The starting design was a 63-residue, three-helix minibinder set against a UBC-like protein from Aureobasidium. All structures and binding effects described here were computed, not measured.

Target sequence: MHLRRIAQERANLQNDPLPTCSARLINDEDPYHWAATISGPPASPYANQNFELRVLLPDNYPHNAPKIFLTTPIFHPNVSSTGEVKMGDLEPDQWCPALTIRTLLISVQALLSDANLADGCIVNEEAASLYLRDIEEFKRKVRE

Starting binder sequence: MKFSGSEEEREQAAKEMFEMFKKGGGLLELFERLEEAMSDEEFEDMLEKAIKYVEEDYLRRYR

Backbone model:
Amino acid sequence: MHLRRIAQERANLQNDPLPTCSARLINDEDPYHWAATISGPPASPYANQNFELRVLLPDNYPHNAPKIFLTTPIFHPNVSSTGEVKMGDLEPDQWCPALTIRTLLISVQALLSDANLADGCIVNEEAASLYLRDIEEFKRKVRE
Amino acid sequence: MKFSGSEEEREQAAKEMFEMFKKGGGLLELFERLEEAMSDEEFEDMLEKAIKYVEEDYLRRYR
């Protein structure tokens, strides 16, 4: 089941690519490690940039959620200093096996447009503080 | 609920999973129950249907 699901997602991404996201295996012999690219949403401070990601699938995918890291440096309330993305879809109590790499990439783009400032979601306090209190300085930091 | 493995029952199970997903709750109990009630092949088919519902919902939201 696990390898068949992963192969199906790979084929679907190849046959029906998203206009603003892409994903591929880093090494064809390792189906659990993916590289992806997303475009920064146009109406966000991240516009006109592309962001590189790594998607790490657990051994029992899709039973457990993947981990997602932005390898392109970013200043964002929900992205840690190591690049790890914190979002609800990836939490064990909210993960759904019907979510796919495709839908998770769409979710990361949405997170770039609209940061989640709920308590358990903030992993960059400086970014969250500026986002709330000084949006122009936030935008300046994003562009640095 | 007991599953006979019919196409209609797999479709209904996929819709139920999608409706629970839209509510934003964890689906672990439902997922495990369906996985135990179906053969591996039936479960994979049901999950593929649920994936299509979820992907259509995401594309609609973020278009």
């Amino acid at each position: 089941m696990h390898l068949r699901r992963i192969a199906q997602e790979r084929a679907n991404l190849q046959n029906d690519p998203l206009p603003t996201c892409s994903a591929r295996l880093i090494n064809d012999e390792d189906p659990y490690h993916w590289a992806a690219t997303i475009s920064g949403p146009p109406a966000s401070p991240y516009a006109n940039q592309n962001f590189e990601l790594r998607v790490l699938l657990p051994d029992n995918y899709p039973h457990n959620a993947p981990k997602i890291f932005l390898t392109t440096p970013i200043f964002h309330p929900n992205v840690s200093s190591t690049g790890e993305v914190k979002m609800g879809d990836l939490e064990p109590d909210q993960w759904c096996p019907a979510l796919t790499i495709r839908t998770l990439l769409i979710s990361v783009q949405a997170l770039l447009s609209d940061a989640n400032l709920a308590d358990g979601c903030i992993v960059n306090e400086e970014a969250a503080s500026l986002y709330l209190r000084d949006i122009e300085e936030f935008k300046r930091k994003v562009r640095e | 609920m007991k599953f006979s493995g019919s196409e209609e029952e797999r479709e209904q199970a996929a819709k139920e999973m999608f409706e629970m997903f839209k509510k934003g709750g964890g689906l672990l109990e439902l997922f495990e129950r369906l996985e135990e009630a179906m053969s591996d092949e039936e479960f994979e088919d049901m999950l593929e249907k649920a994936i299509k519902y979820v992907e259509e919902d995401y594309l609609r939201r973020y278009r």

Binder F21, L27, F31, L47 and I51 gathered around the largely nonpolar target loop from C96 to T100. On helix 2, binder F31 and E35 met target H63. Along helix 3, binder E44 and E55 formed salt bridges with target R4 and R102, respectively, while binder Y58 and Y62 lay on the target helix carrying T103, I106 and A110. Each mutant was made from the best design so far, the incumbent, and every replacement was in the binder.

With L47->I + Y62->F, the binder was predicted to hold the target about as tightly as before. L47 had rested on target P97 and A98, whereas I47 only grazed target R5, and the backbone hydrogen bond from binder G26 to target D93 disappeared. F62 kept tyrosine's contacts with target I106 and A110, suggesting that this packing needed no hydroxyl. The starting design remained the incumbent.

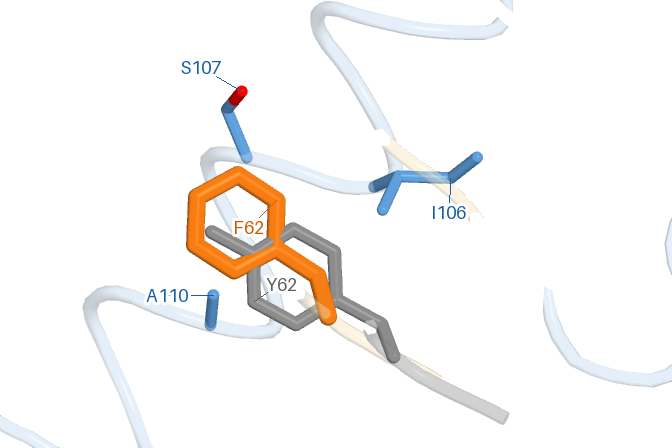
Y62->F, with the old side chain in gray, the new one in orange, and target I106, S107 and A110 in blue. The close-ups each come from a single predicted structure, whose polar contacts are dashed; the text follows the consensus of the predictions, so the two can differ.

With I51->W in place, computed binding was weaker than for the incumbent. Isoleucine had fitted against target A98 and T100, but the mutant could not be placed reliably on the target and was dropped. The indole may have been too bulky to sit so close to the loop.

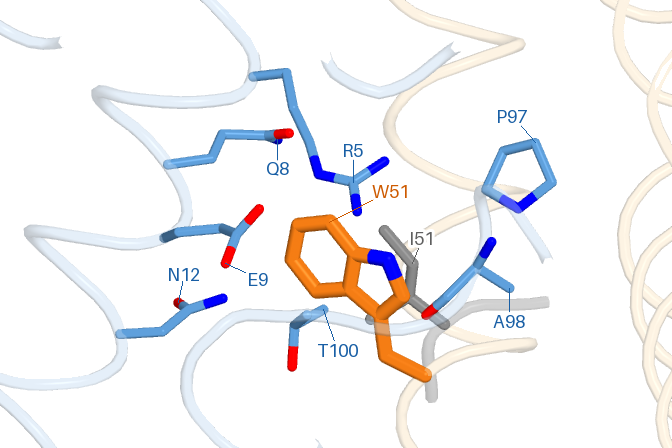
I51->W among target R5, P97, A98 and T100.

Carrying I51->E + E55->D, the binder plausibly bound worse, according to the prediction, and was set aside. No dependable arrangement emerged. A charge where I51 had met target A98 could have been costly, as could shortening the side chain that reached target T100 and R102, but the effects could not be separated.

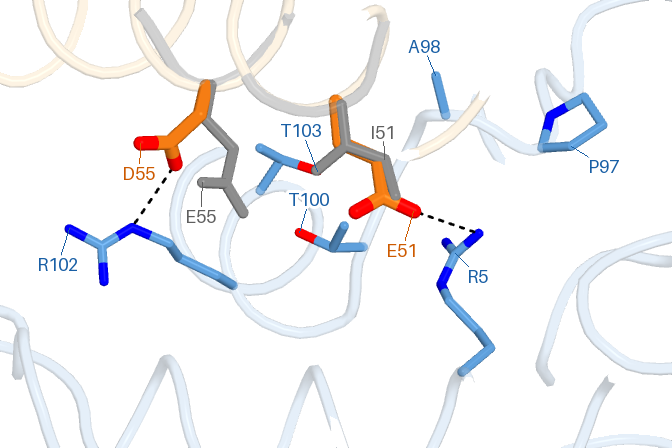
I51->E + E55->D near target A98, T100, R102 and T103.

The pair F31->V + I51->H seemed to hurt predicted binding and was not kept. F31 had covered target H63 and P97, and I51 had met the same loop as F31 at target A98 and T100. The mutant's placement was uncertain, so lost aromatic surface and added polarity were only possible explanations.

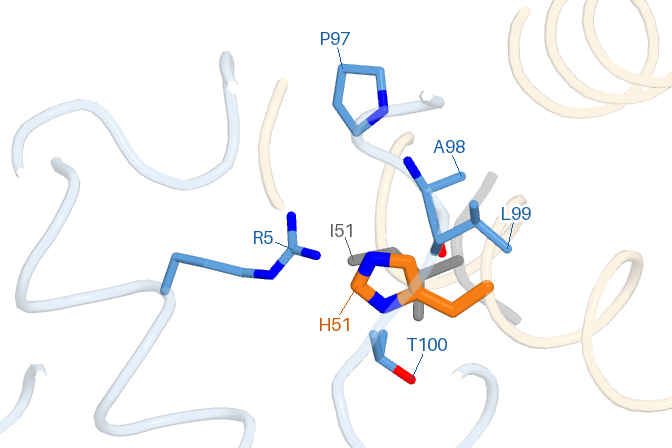
I51->H beside target R5 and the loop from P97 to T100.

In the presence of L28->K + F43->L, modelled binding appeared enhanced. L28 had lacked a consistent partner, while K28 brushed target N64, and L43 lay against target M1 as F43 had. Binder G24 gained a backbone hydrogen bond to target Q94, though binder E55 stopped packing against target R102. Lysine may have suited this polar edge, but neither replacement could be credited alone. Both were carried into the new incumbent.

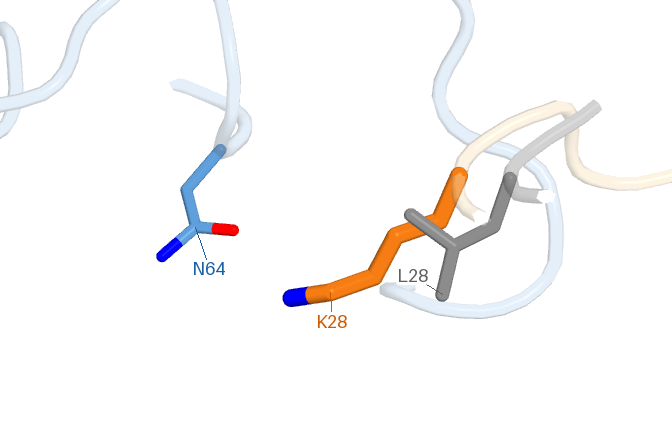
L28->K next to target N64.

With M17->E + V54->F, the binder was predicted to bind far less tightly, and the incumbent stood. M17 had lightly touched target C96 and A98, and V54 had leaned on that same alanine. The new contacts could not be established. A carboxylate and a larger ring may each have been hard to accommodate beside this nonpolar loop.

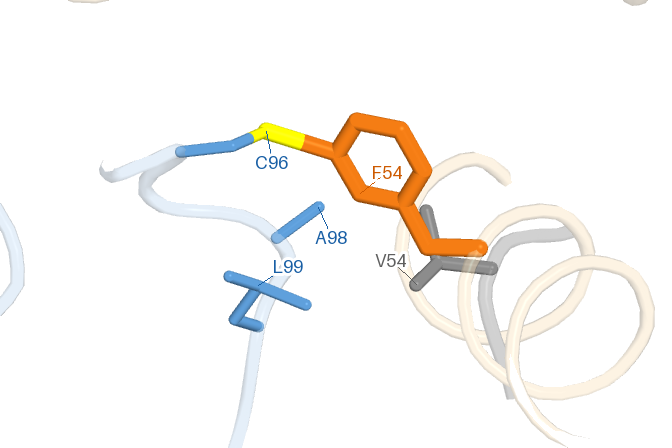
V54->F facing target C96, A98 and L99.

With G26->W + E44->D in place, computed binding was about the same as for the incumbent, which was retained. W26 found no lasting partner, and the backbone hydrogen bonds from binder positions 26 and 24 to target D93 and Q94 were lost. D44 preserved the salt bridge to target R4 but left target M1, while binder E55 regained packing against target R102. The charge at position 44 seemed able to work at either length.

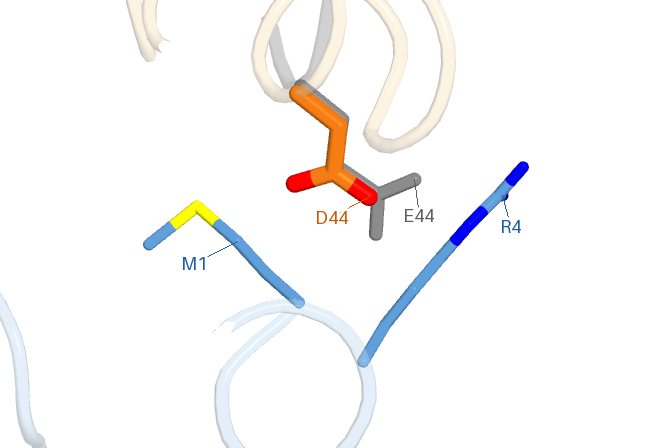
E44->D with target M1 and R4.

The mutant E35->K + I51->E plausibly bound worse in the model and was discarded. It sat differently on the target. K35 lost glutamate's hydrogen bond and packing with target H63. E51 gave up isoleucine's contacts with target R5 and A98, instead hydrogen bonding to target T100 and forming a salt bridge with target R102. These new polar contacts apparently did not make up for the original fit.

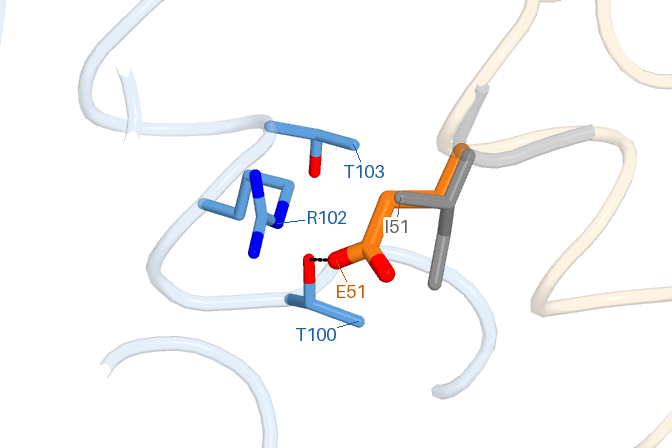
I51->E near target T100, R102 and T103, with the old binder overlaid on the new pose.

The replacement F21->L seemed to hurt computed binding and was not carried forward. F21 had nestled against target C96 and L99. The binder now adopted another pose, with L21 against target T103 and a backbone hydrogen bond to target S107. Leucine is also hydrophobic, so the flat shape of the ring may have been what mattered.

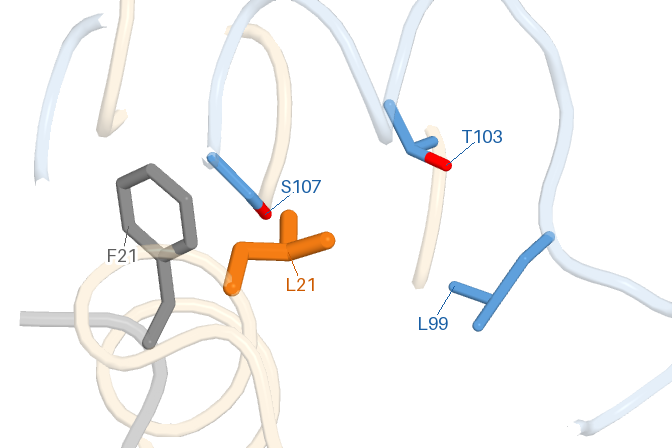
F21->L with target L99, T103 and S107, the old binder superposed on the new pose.

In the presence of F31->V, predicted binding appeared greatly diminished, so F31 stayed. Its ring had spanned target H63 and P97, and without it the binder had no well-defined position. Histidine and proline both pack well against aromatic faces, and valine was probably too short to bridge them.

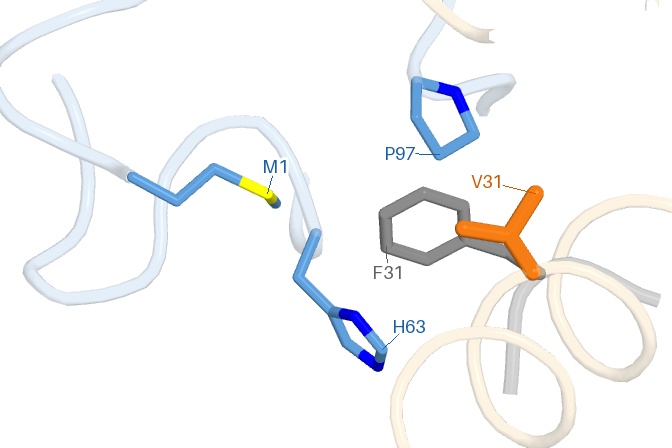
F31->V beside target M1, H63 and P97.

With G24->L + E35->N, the binder was expected to bind less tightly, and neither replacement was kept. G24 had made a backbone hydrogen bond to target Q94, and E35 had engaged target H63. Leucine might have strained a binder loop that relied on glycine's flexibility, but the mutant's structure was too uncertain to assign a cause.

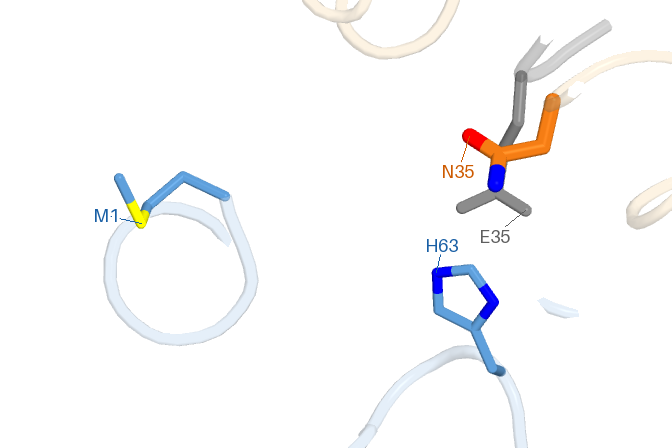
E35->N near target M1 and H63.

With F21->H in place, modelled binding was far stronger than for the incumbent, and this mutant succeeded it. H21 met target C96 and L99 just as F21 had. Binder E55 added packing against target T100 and R102, and binder L59 reached target I106, while the bond from binder G24 to target Q94 was lost. Unlike leucine, histidine preserved a flat ring, and its polarity may have suited nearby target D89 and Q94. Its own contacts did not explain the size of the gain.

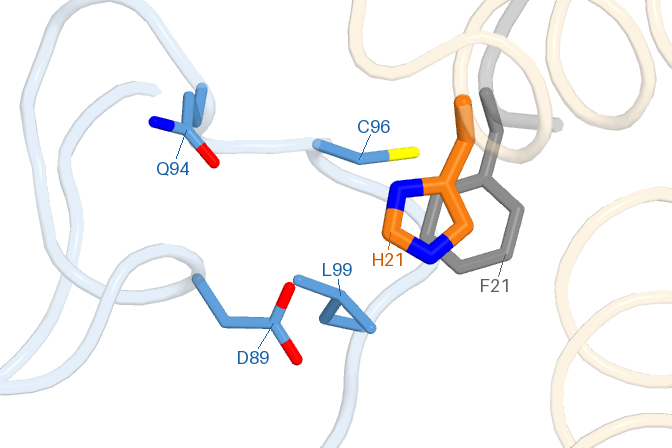
F21->H among target D89, Q94, C96 and L99.

Carrying L27->A + Y58->Q, the binder plausibly bound far better, by prediction, and became the incumbent. A27 still touched target C96. Y58 had hydrogen bonded to target D89 and rested on target L99 and T103. Q58 instead lay against target T103 and I106, hydrogen bonding to the backbone of that threonine and to target S107. Binder F31 also gained target M1, although binder I51 lost target R5 and binder E55 lost target T100. A flexible amide may have matched this partly polar helix face better, but the smaller residue at 27 could also have contributed.

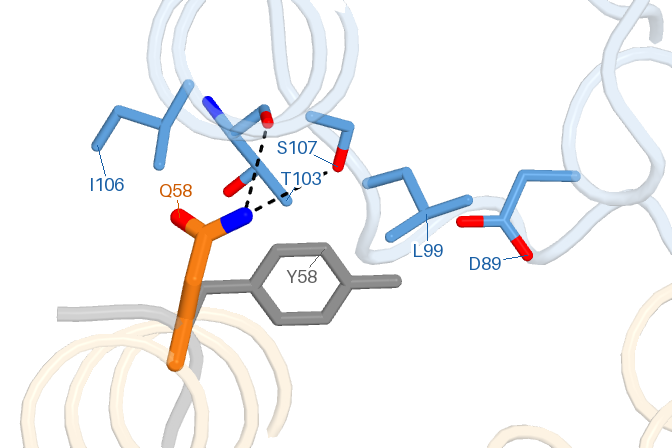
Y58->Q with target D89, L99, T103, I106 and S107.

The pair G24->T + I51->Y seemed to hurt predicted binding severely and was rejected. T24, like glycine, only skimmed target D93 and Q94. Y51 kept target T100 but traded target A98 for packing against target T103 and a hydrogen bond to target R102. Binder L47 picked up target A98, and binder M17 lost target P97. A ring at 51 again looked ill suited, though the loss of glycine could have shared the blame.

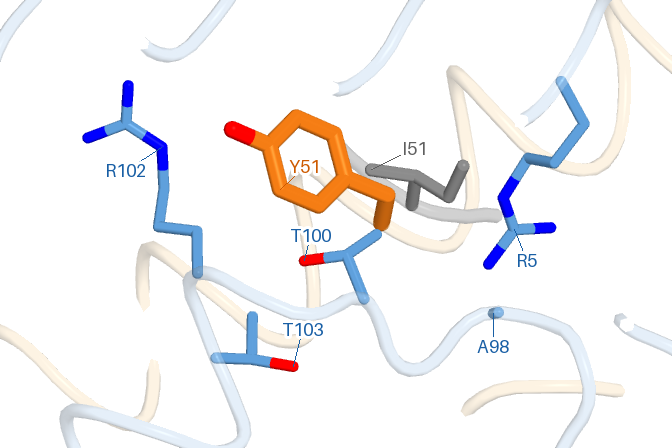
I51->Y among target R5, A98, T100, R102 and T103.

In the presence of K28->Y + L47->M, computed binding appeared diminished, leaving the incumbent unchanged. Y28 exchanged lysine's hydrogen bond to target N64 for packing against target H63. M47 kept target P97 and added target M1 and A98, while binder E44 lost target M1. Binder G26 and A27 gained backbone hydrogen bonds to target D93 and W95. The lost lysine bond may have mattered, but the contacts gave no clear explanation.

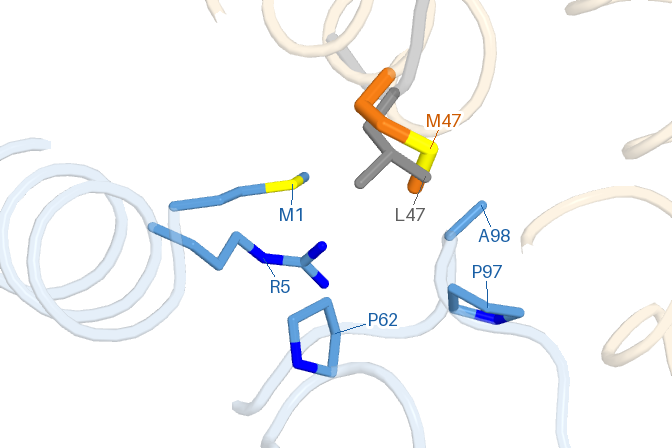
L47->M near target M1, P97 and A98.

With E48->L, the binder was predicted to bind about as tightly, and E48 was retained. The glutamate had no persistent contact in the incumbent, and leucine merely grazed target Q8, consistent with a peripheral position. The salt bridge from binder E55 to target R102 disappeared without evident cost.

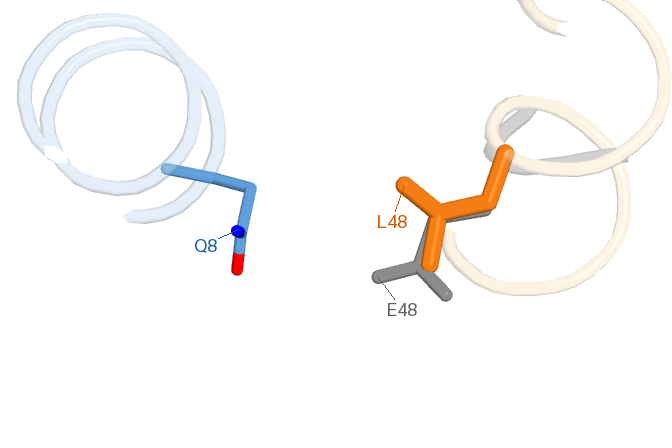
E48->L next to target Q8.

With E32->H + E35->S in place, modelled binding roughly matched that of the incumbent, which was kept. H32 lost glutamate's faint contact with target H63, and S35 only brushed that target residue, where E35 had packed and hydrogen bonded. That bond therefore seemed dispensable, perhaps because water could substitute at the interface edge.

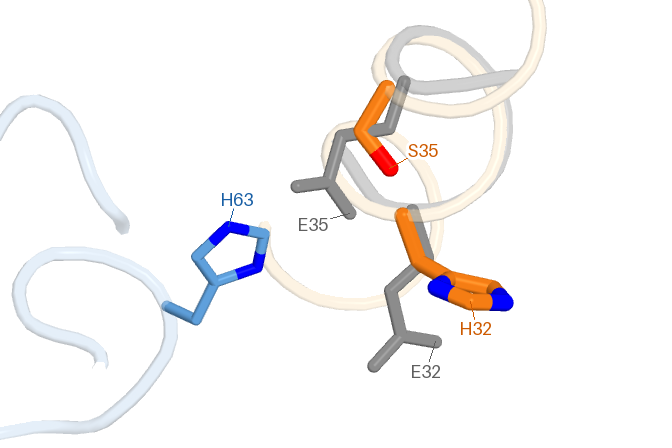
E32->H + E35->S beside target H63.

The best design overall carried F21->H + L27->A + L28->K + F43->L + Y58->Q. It was predicted to bind far better than the start, with a confidently modelled interface.

Final binder sequence: MKFSGSEEEREQAAKEMFEMHKKGGGAKELFERLEEAMSDEELEDMLEKAIKYVEEDQLRRYR

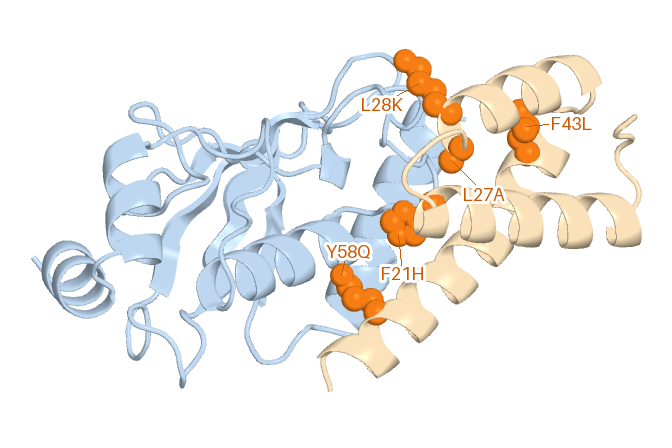
The final complex, with the target in pale blue, the binder in pale orange, and side chains that differ from the start as orange spheres.

The predictions favored a binder that fitted closely around the target loop from C96 to T100. That meant a flat ring at binder position 21, preferably histidine, against target C96 and L99, phenylalanine at 31 across target H63 and P97, and a compact hydrophobic isoleucine at 51 against target A98 and T100. They also favored glutamine at binder position 58, bonding to target T103 and S107, and lysine at 28 near target N64, although these were assessed only alongside binder A27 and L43, respectively.

Acidic side chains at binder positions 44 and 55 complemented target R4 and R102, and either tyrosine or phenylalanine at 62 covered target I106 and A110. Binder positions 26, 32 and 48 tolerated change, and 35 accepted serine. The predictions argued against leucine at 21, valine at 31, bulky or charged side chains at 51, and the combination of a charge at 17 with a ring at 54.